# Editing a nanobody against a ketosteroid isomerase-like protein

The target is a ketosteroid isomerase-like protein from Alphaproteobacteria. The site of interest is mostly helical, with adjoining strands and loops, and mixes charged and nonpolar residues.

Target sequence: MTGKELAEAVFGRVDAMKPEAFAELLTEDGSFTFGNFPAAVGREAAAQAVSDFFAGIDGISHDIQDVWESGDTVIVKLGVTYDRKDGQSITLPCANIWTCRDGKIADYRIYMDVNPVFA

Starting nanobody: QVQLVESGGGLVQSGDSLRLSCTASGRNLDFSLMGWYRQAPGKRRELVADILRSGSAYYADSVKGRFTISRDNTKDTVYLQMNSLKPEDTAVYYCNAFDFSDNRNYWGKGTQVTVSS

The two are predicted to dock like this:
Amino acid sequence: MTGKELAEAVFGRVDAMKPEAFAELLTEDGSFTFGNFPAAVGREAAAQAVSDFFAGIDGISHDIQDVWESGDTVIVKLGVTYDRKDGQSITLPCANIWTCRDGKIADYRIYMDVNPVFA
Amino acid sequence: QVQLVESGGGLVQSGDSLRLSCTASGRNLDFSLMGWYRQAPGKRRELVADILRSGSAYYADSVKGRFTISRDNTKDTVYLQMNSLKPEDTAVYYCNAFDFSDNRNYWGKGTQVTVSS
């Protein structure tokens, strides 16, 4: 599975707002880190973190702009559109950096300023 | 009103094959993701396989190499070919589809698959 195929698999499931399906793409001990927040470790914790985020929005869509691979590292440049609770939509720049193991993601990191989603 | 209808379940012996199908009915169907989940007694529902409109498929580790998912976008139908079935595959299998146009997941009522040793 290429880094682009993995990104499509990940964001297809996140955009479907399916936190458990997303978490299955992590290793069993995988970590999920959003910006400066503490890492959620393990599939259950990662699914919960994503589920909690989804409670604050009405929809999400990822536009994959570029994907780079170097060894076990995948880097994804994104535009992310959020449907806000107030009825407005906003598109923000985002990067993801993943470390992969055995075809799954062992370390999932999100780099963005998410504050405009909740302003 | 969107409805998903599964078919193809049944009772089989270890080593046998089954093919599940799920057809959606409704208006203006445009599913970005279709897939199969399963739930065994006393266990959580788990993802078995799913497939994007592009044909990009994902498989749970427990079914890799044995199961194949496919979809026919012109018929709004998803298939699960299940080969080399094991007693551990015994579950109710649920069809799932996500419609990006309304941000909603749709679920079938499920079809029983039972694999005897």
């Amino acid at each position: 599975m290429t880094g682009k195929e993995l990104a499509e698999a990940v964001f297809g499931r996140v955009d479907a707002m399916k936190p458990e399906a997303f978490a299955e793409l992590l290793t069993e001990d995988g970590s999920f880190t959003f910006g400066n927040f503490p890492a959620a470790v393990g599939r259950e914790a990662a699914a919960q973190a994503v589920s909690d985020f989804f409670a604050g929005i009405d929809g999400i869509s990822h536009d994959i702009q570029d994907v780079w691979e170097s060894g076990d590292t995948v880097i994804v440049k994104l535009g992310v559109t959020y449907d806000r609770k107030d009825g407005q939509s906003i598109t923000l720049p985002c990067a993801n950096i993943w470390t992969c193991r055995d075809g799954k993601i062992a370390d999932y990191r999100i780099y963005m300023d998410v504050n405009p989603v909740f302003a | 009103q969107v409805q998903l209808v599964e078919s193809g379940g049944g009772l089989v012996q270890s080593g046998d094959s089954l093919r599940l199908s799920c057809t959606a009915s409704g208006r203006n169907l445009d599913f970005s993701l279709m897939g199969w989940y399963r739930q065994a007694p006393g266990k959580r529902r788990e993802l078995v396989a799913d497939i994007l409109r592009s044909g990009s498929a994902y498989y749970a580790d427990s079914v890799k190499g044995r199961f194949t998912i496919s979809r026919d976008n012109t018929k709004d139908t998803v298939y699960l070919q299940m080969n080399s079935l094991k007693p551990e595959d015994t579950a109710v299998y649920y069809c799932n589809a996500f419609d990006f146009s309304d941000n909603r997941n749709y679920w079938g009522k499920g079809t029983q698959v039972t694999v005897s040793s």

All structures and outcomes here are computed, not measured. Numbering is sequential along each chain, not an antibody scheme. Every edit is to the binder, and the starting design, which has no reliable docking position, is the first running best.

## Trial 1

Does L52F, enlarging a CDR2 leucine with no established contacts, bring stronger predicted binding?

No, predicted binding weakens. The variant has no trustworthy pose either, so contacts cannot explain why.

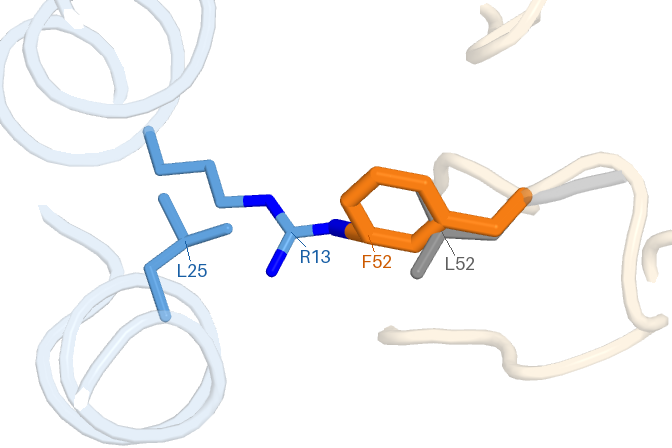
L52F near target R13 and L25, with the old binder overlaid on the new pose (old side chain gray, new orange, target residues blue). In every panel, a dashed line is a polar contact in that particular model; the description keeps to bonds found in a majority of the models.

## Trial 2

How do N96Q, F98I and N105W, at CDR3 positions without known partners, affect the binder?

It probably underperforms the running best. Docking remains uncertain, and no single edit can be blamed.

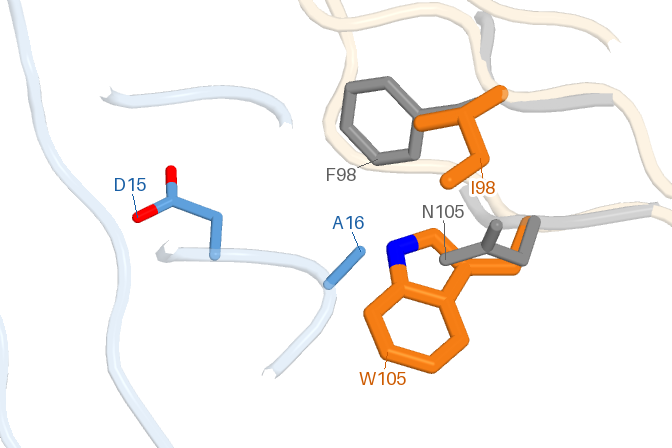
N105W and F98I near target D15 and A16, with the old binder overlaid.

## Trial 3

N96 has no assigned partner. What does N96Q alone do to predicted affinity?

Predicted affinity decreases. The longer amide is unfavorable by itself, though no dependable pose shows why.

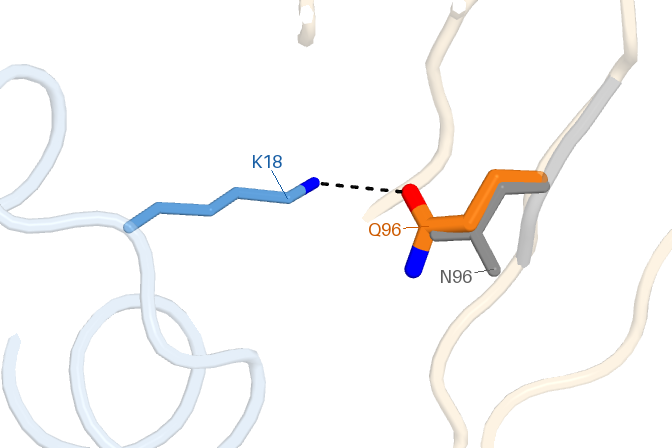
N96Q near target K18, with the old binder overlaid.

## Trial 4

Is a variant with D50V and L52N in CDR2 and F100I in CDR3, all lacking defined contacts, a stronger predicted binder?

No, it is modelled as weaker. It too fails to settle on the target, leaving the cause open.

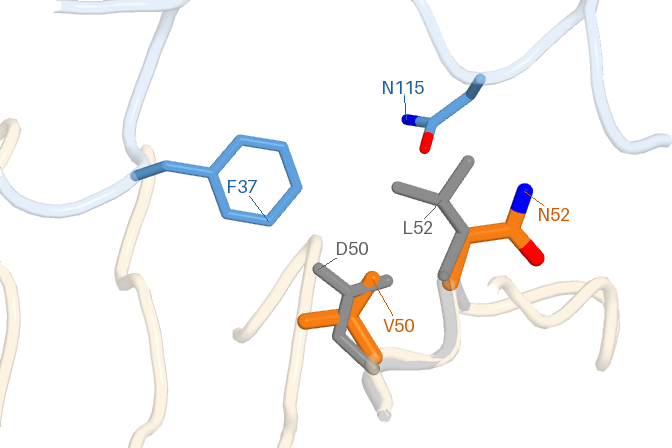
L52N and D50V near target F37 and N115, with the old binder overlaid.

## Trial 5

Do L33I in CDR1 and D50E in CDR2, neither with a known partner, strengthen predicted binding?

No, predicted binding weakens. Both edits preserve side-chain chemistry, and neither residue finds a reliable contact.

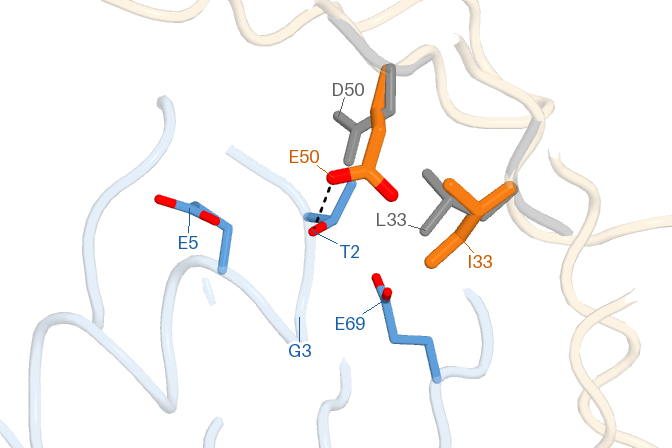
L33I and D50E near target T2, G3, E5 and E69, with the old binder overlaid.

## Trial 6

How does N105F, replacing a CDR3 amide that has no established contact, affect the binder?

It probably falls short of the running best, still the starting design. The aromatic ring yields no credible pose to interpret.

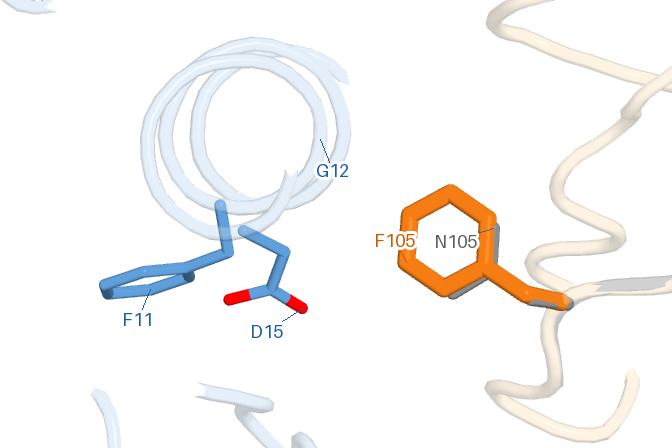
N105F near target F11, G12 and D15, with the old binder overlaid.

## Trial 7

What do S56T and Y58F in CDR2 and N103R in CDR3, all without defined partners, do to predicted affinity?

Predicted affinity increases greatly, and all three edits are carried forward. A clear pose emerges: T56 rests against target E5, F58 meets target M1 and A9, and R103 forms a salt bridge with target D83. Losing the tyrosine hydroxyl may suit that nonpolar patch, but the edits share the credit.

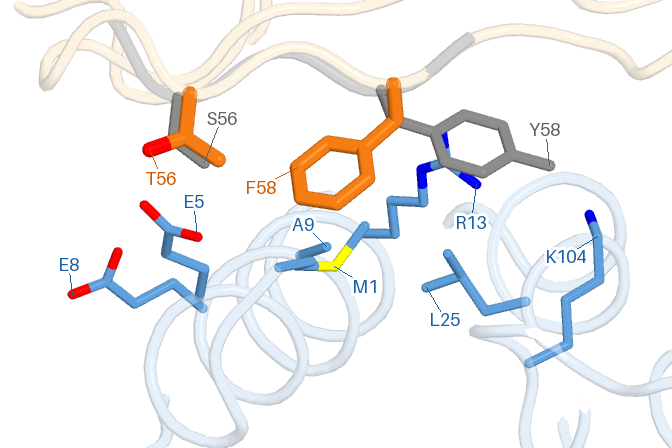
Y58F and S56T near target M1, E5, A9, R13 and L25.

## Trial 8

L33 lies against target R13. Is the L33R variant a stronger predicted binder?

No, it is modelled as far weaker, and the defined pose is lost. A long, charged side chain probably fits poorly here, particularly beside another arginine.

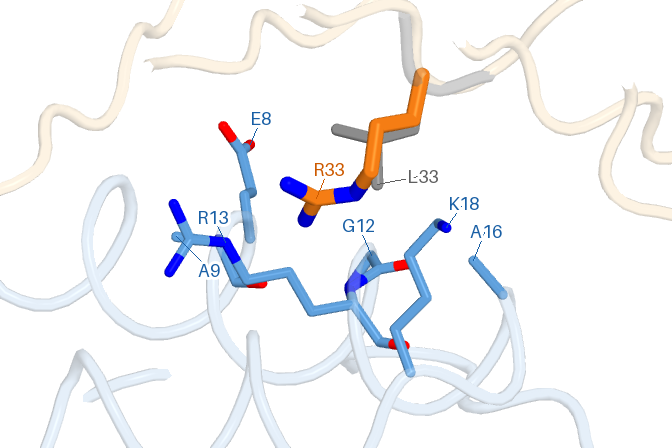
L33R, overlaid on the earlier pose, near target G12, R13 and A16.

## Trial 9

N96 hydrogen-bonds to target K18, while F100 grazes target S61. Do N96A and F100T strengthen predicted binding?

No, predicted binding weakens sharply. A96 only brushes K18, and T100 has no lasting contact. Binder F58 gains target R13, but binder Y37 and N105 also lose their hydrogen bonds to K18. Stripping that lysine of polar partners is a likely cause, though F100T may contribute.

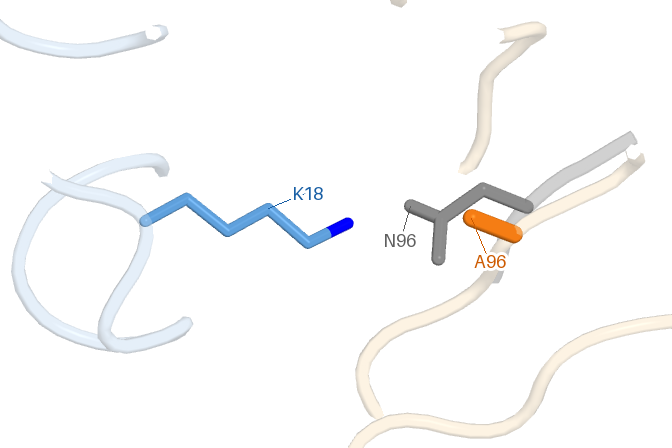
N96A near target K18.

## Trial 10

T56 touches target E5, F100 grazes target S61, and R103 pairs with target D83. How do T56N, F100Q and R103L affect the binder?

It probably underperforms the running best. N56 bonds to the E5 backbone and touches target A9, Q100 has no stable partner, and L103 cannot form the salt bridge. Binder F58 also leaves target M1 and A9 for E24. Either loss could outweigh the new contacts.

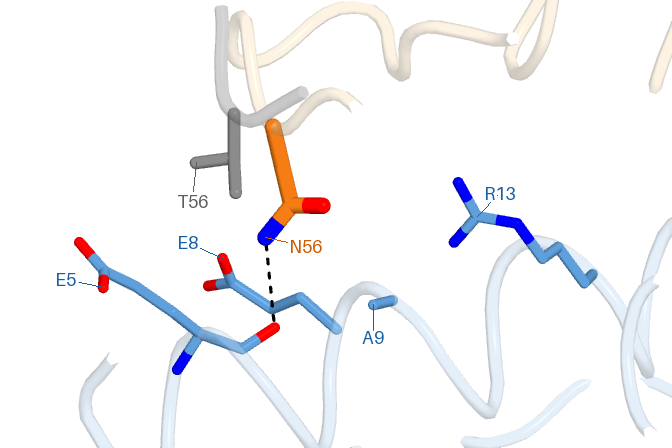
T56N near target E5, E8, A9 and R13.

## Trial 11

F58 sits against target M1 and A9. What does F58W do to predicted affinity?

Predicted affinity decreases greatly. W58 keeps both contacts and adds target L6 and L25, so the contacts do not explain the loss. The larger ring may fit the patch awkwardly.

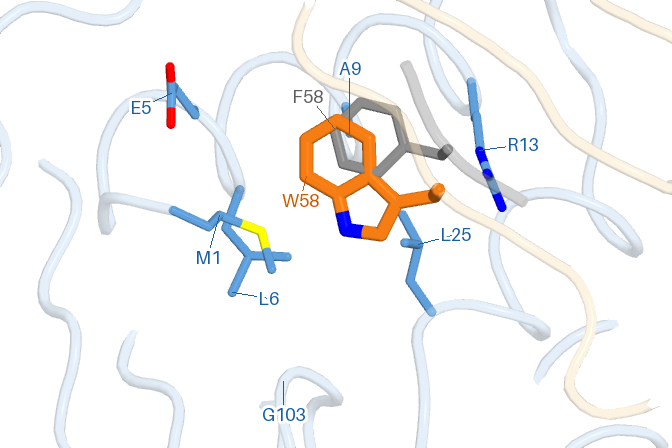
F58W near target M1, L6, A9 and L25.

## Trial 12

N105 hydrogen-bonds to target K18 and the backbone of target A16. Is the N105D variant a stronger predicted binder?

Yes, it is modelled as stronger and becomes the running best. D105 forms a salt bridge with K18, a charge match that probably outweighs losing the A16 bond and binder Y37's bond to K18. Elsewhere, binder L33 shifts from target R13 to G12, and binder L52 and S54 engage target E5.

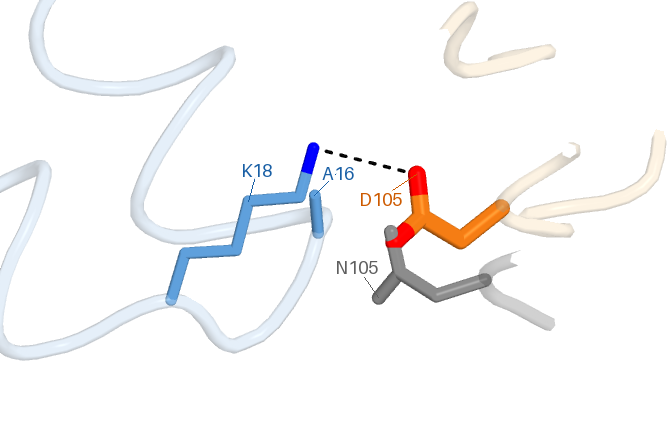
N105D near target A16 and K18.

## Trial 13

F98 covers target D15 and A16. Does F98L bring stronger predicted binding?

No, predicted binding weakens. L98 touches target G12 instead, and binder F100 loses its contact with D15, although binder Y37 regains its bond to target K18. The flat ring probably covers this stretch of helix better than a branched chain.

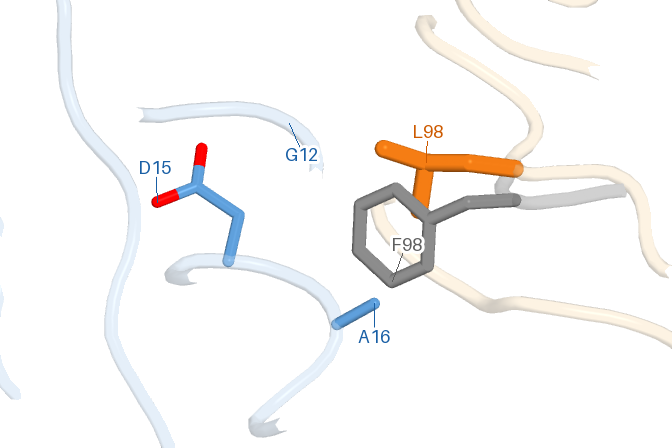
F98L near target G12, D15 and A16.

## Trial 14

F31 in CDR1 has no steady partner, F100 touches target G12 and D15, and R103 contacts target S61 and D83. How do F31L, F100L and R103N affect the binder?

It probably falls far below the running best. The pose shifts, and neither new leucine holds a contact. N103 hydrogen-bonds to D83 and the backbone of target D58, but the salt bridge is gone. Losing that charge pair and the packing at 100 may both matter.

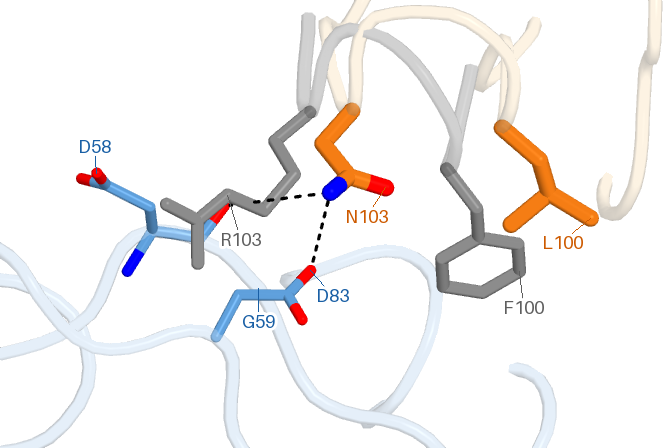
R103N and F100L near target D58, G59 and D83, with the old binder overlaid.

## Trial 15

L33 touches target G12, S54 hydrogen-bonds to target E5, and F58 contacts target M1, A9 and L25. What do L33E, S54K and F58Y do to predicted affinity?

Predicted affinity decreases greatly, and no reliable pose remains. A charge at 33 and a hydroxyl at 58 could each disturb packing, but their effects cannot be separated from that of S54K.

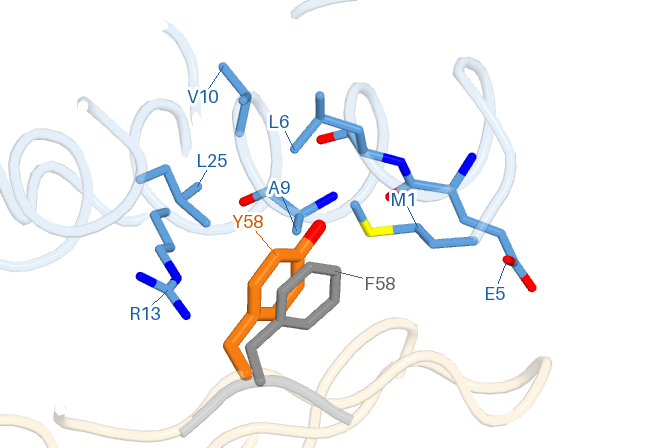
F58Y, overlaid on the earlier pose, near target M1, L6, A9 and L25.

## Trial 16

A57 in CDR2 has no steady partner, and F100 lies against target G12 and D15. Is the variant with A57G and F100K a stronger predicted binder?

Yes, it is modelled as stronger, and both edits are kept. K100 forms a salt bridge with D15 and hydrogen-bonds to target S61 and the backbone of target H62. These bonds plausibly offset a new like-charge approach between binder D61 and target E28. G57 makes no lasting contact, but could help by altering the loop.

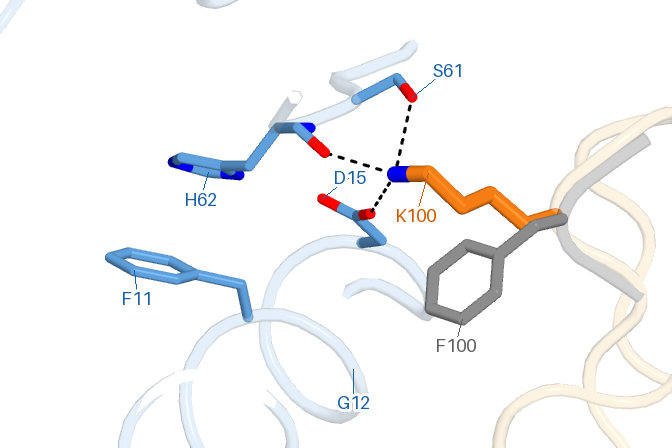
F100K near target G12, D15, S61 and H62.

## Trial 17

L33 touches target G12 and R13, L52 touches target E5, E8 and A9, and T56 hydrogen-bonds to E5. Do L33A, L52Q and T56Y strengthen predicted binding?

No, predicted binding roughly matches the running best, which stays. A33 loses its contacts, Q52 keeps only E8, and Y56 leans on target M1 and E5. Binder K100 loses its bond to target S61, but binder S54 gains one to E8, and binder D61 no longer crowds target E28. Gains and losses may cancel.

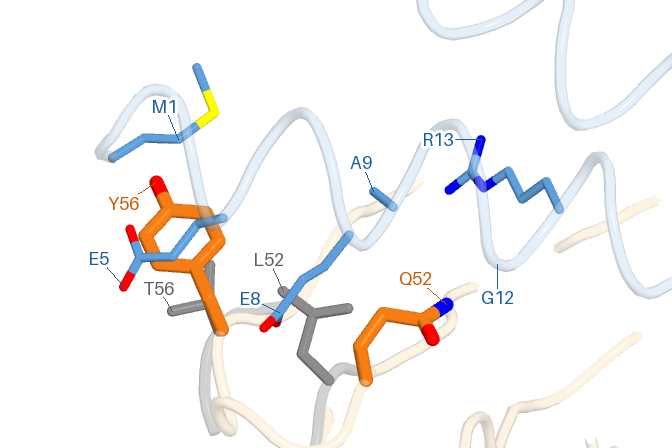
L52Q and T56Y near target M1, E5, E8 and A9.

## Trial 18

S54 hydrogen-bonds to target E5. How does S54T affect the binder?

It probably matches the running best, so the edit is not kept. T54 preserves the bond, while binder L52 loses touch with target A9. The hydroxyl appears to do the work, with the extra methyl adding little.

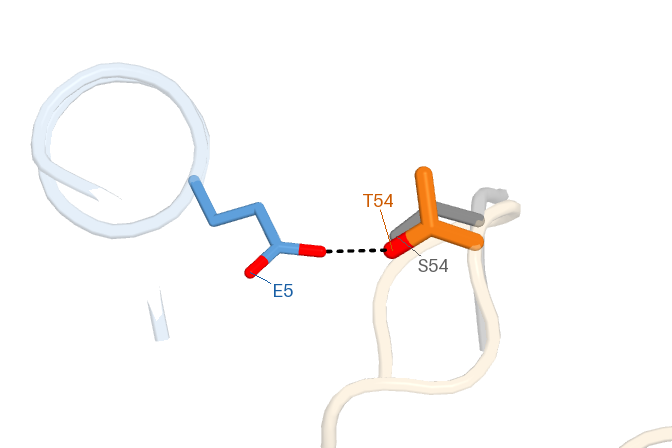
S54T near target E5.

## What this target wants

The best design comes from trial 16 and is predicted to bind far better than the start. It carries S56T, A57G, Y58F, F100K, R103 in place of N103, and N105D.

Final sequence: QVQLVESGGGLVQSGDSLRLSCTASGRNLDFSLMGWYRQAPGKRRELVADILRSGTGFYADSVKGRFTISRDNTKDTVYLQMNSLKPEDTAVYYCNAFDKSDRRDYWGKGTQVTVSS

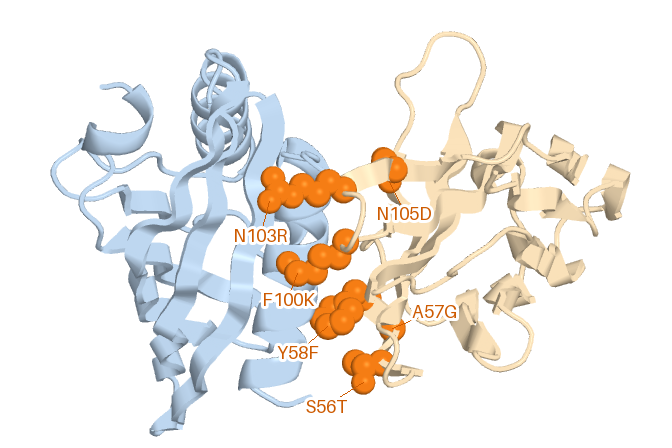
The final complex, with the target pale blue, the binder pale orange and side chains that differ from the start as orange spheres.

The predictions favor matched charges in CDR3: K100 for target D15, R103 for target D83, and D105, supported by N96, for target K18. Binder D50 pairs with target R13. The framework adds salt bridges from binder R44 to target E20 and from binder D61 to target R43 and K104, though D61 was never varied and also sits near target E28.

They also favor phenylalanine in two places: F58 on the nonpolar patch of target M1, L6, A9 and L25, and F98 over target D15 and A16. Small hydroxyl-bearing side chains at binder 54 and 56 suit target E5. Binder positions 33, 52 and 56 tolerate some change, at least in combination.

The predictions argue against tryptophan at 58, leucine at 98 and arginine at 33. With less certainty, because those edits came in groups, they also disfavor removing the charge at 103 or the amide at 96.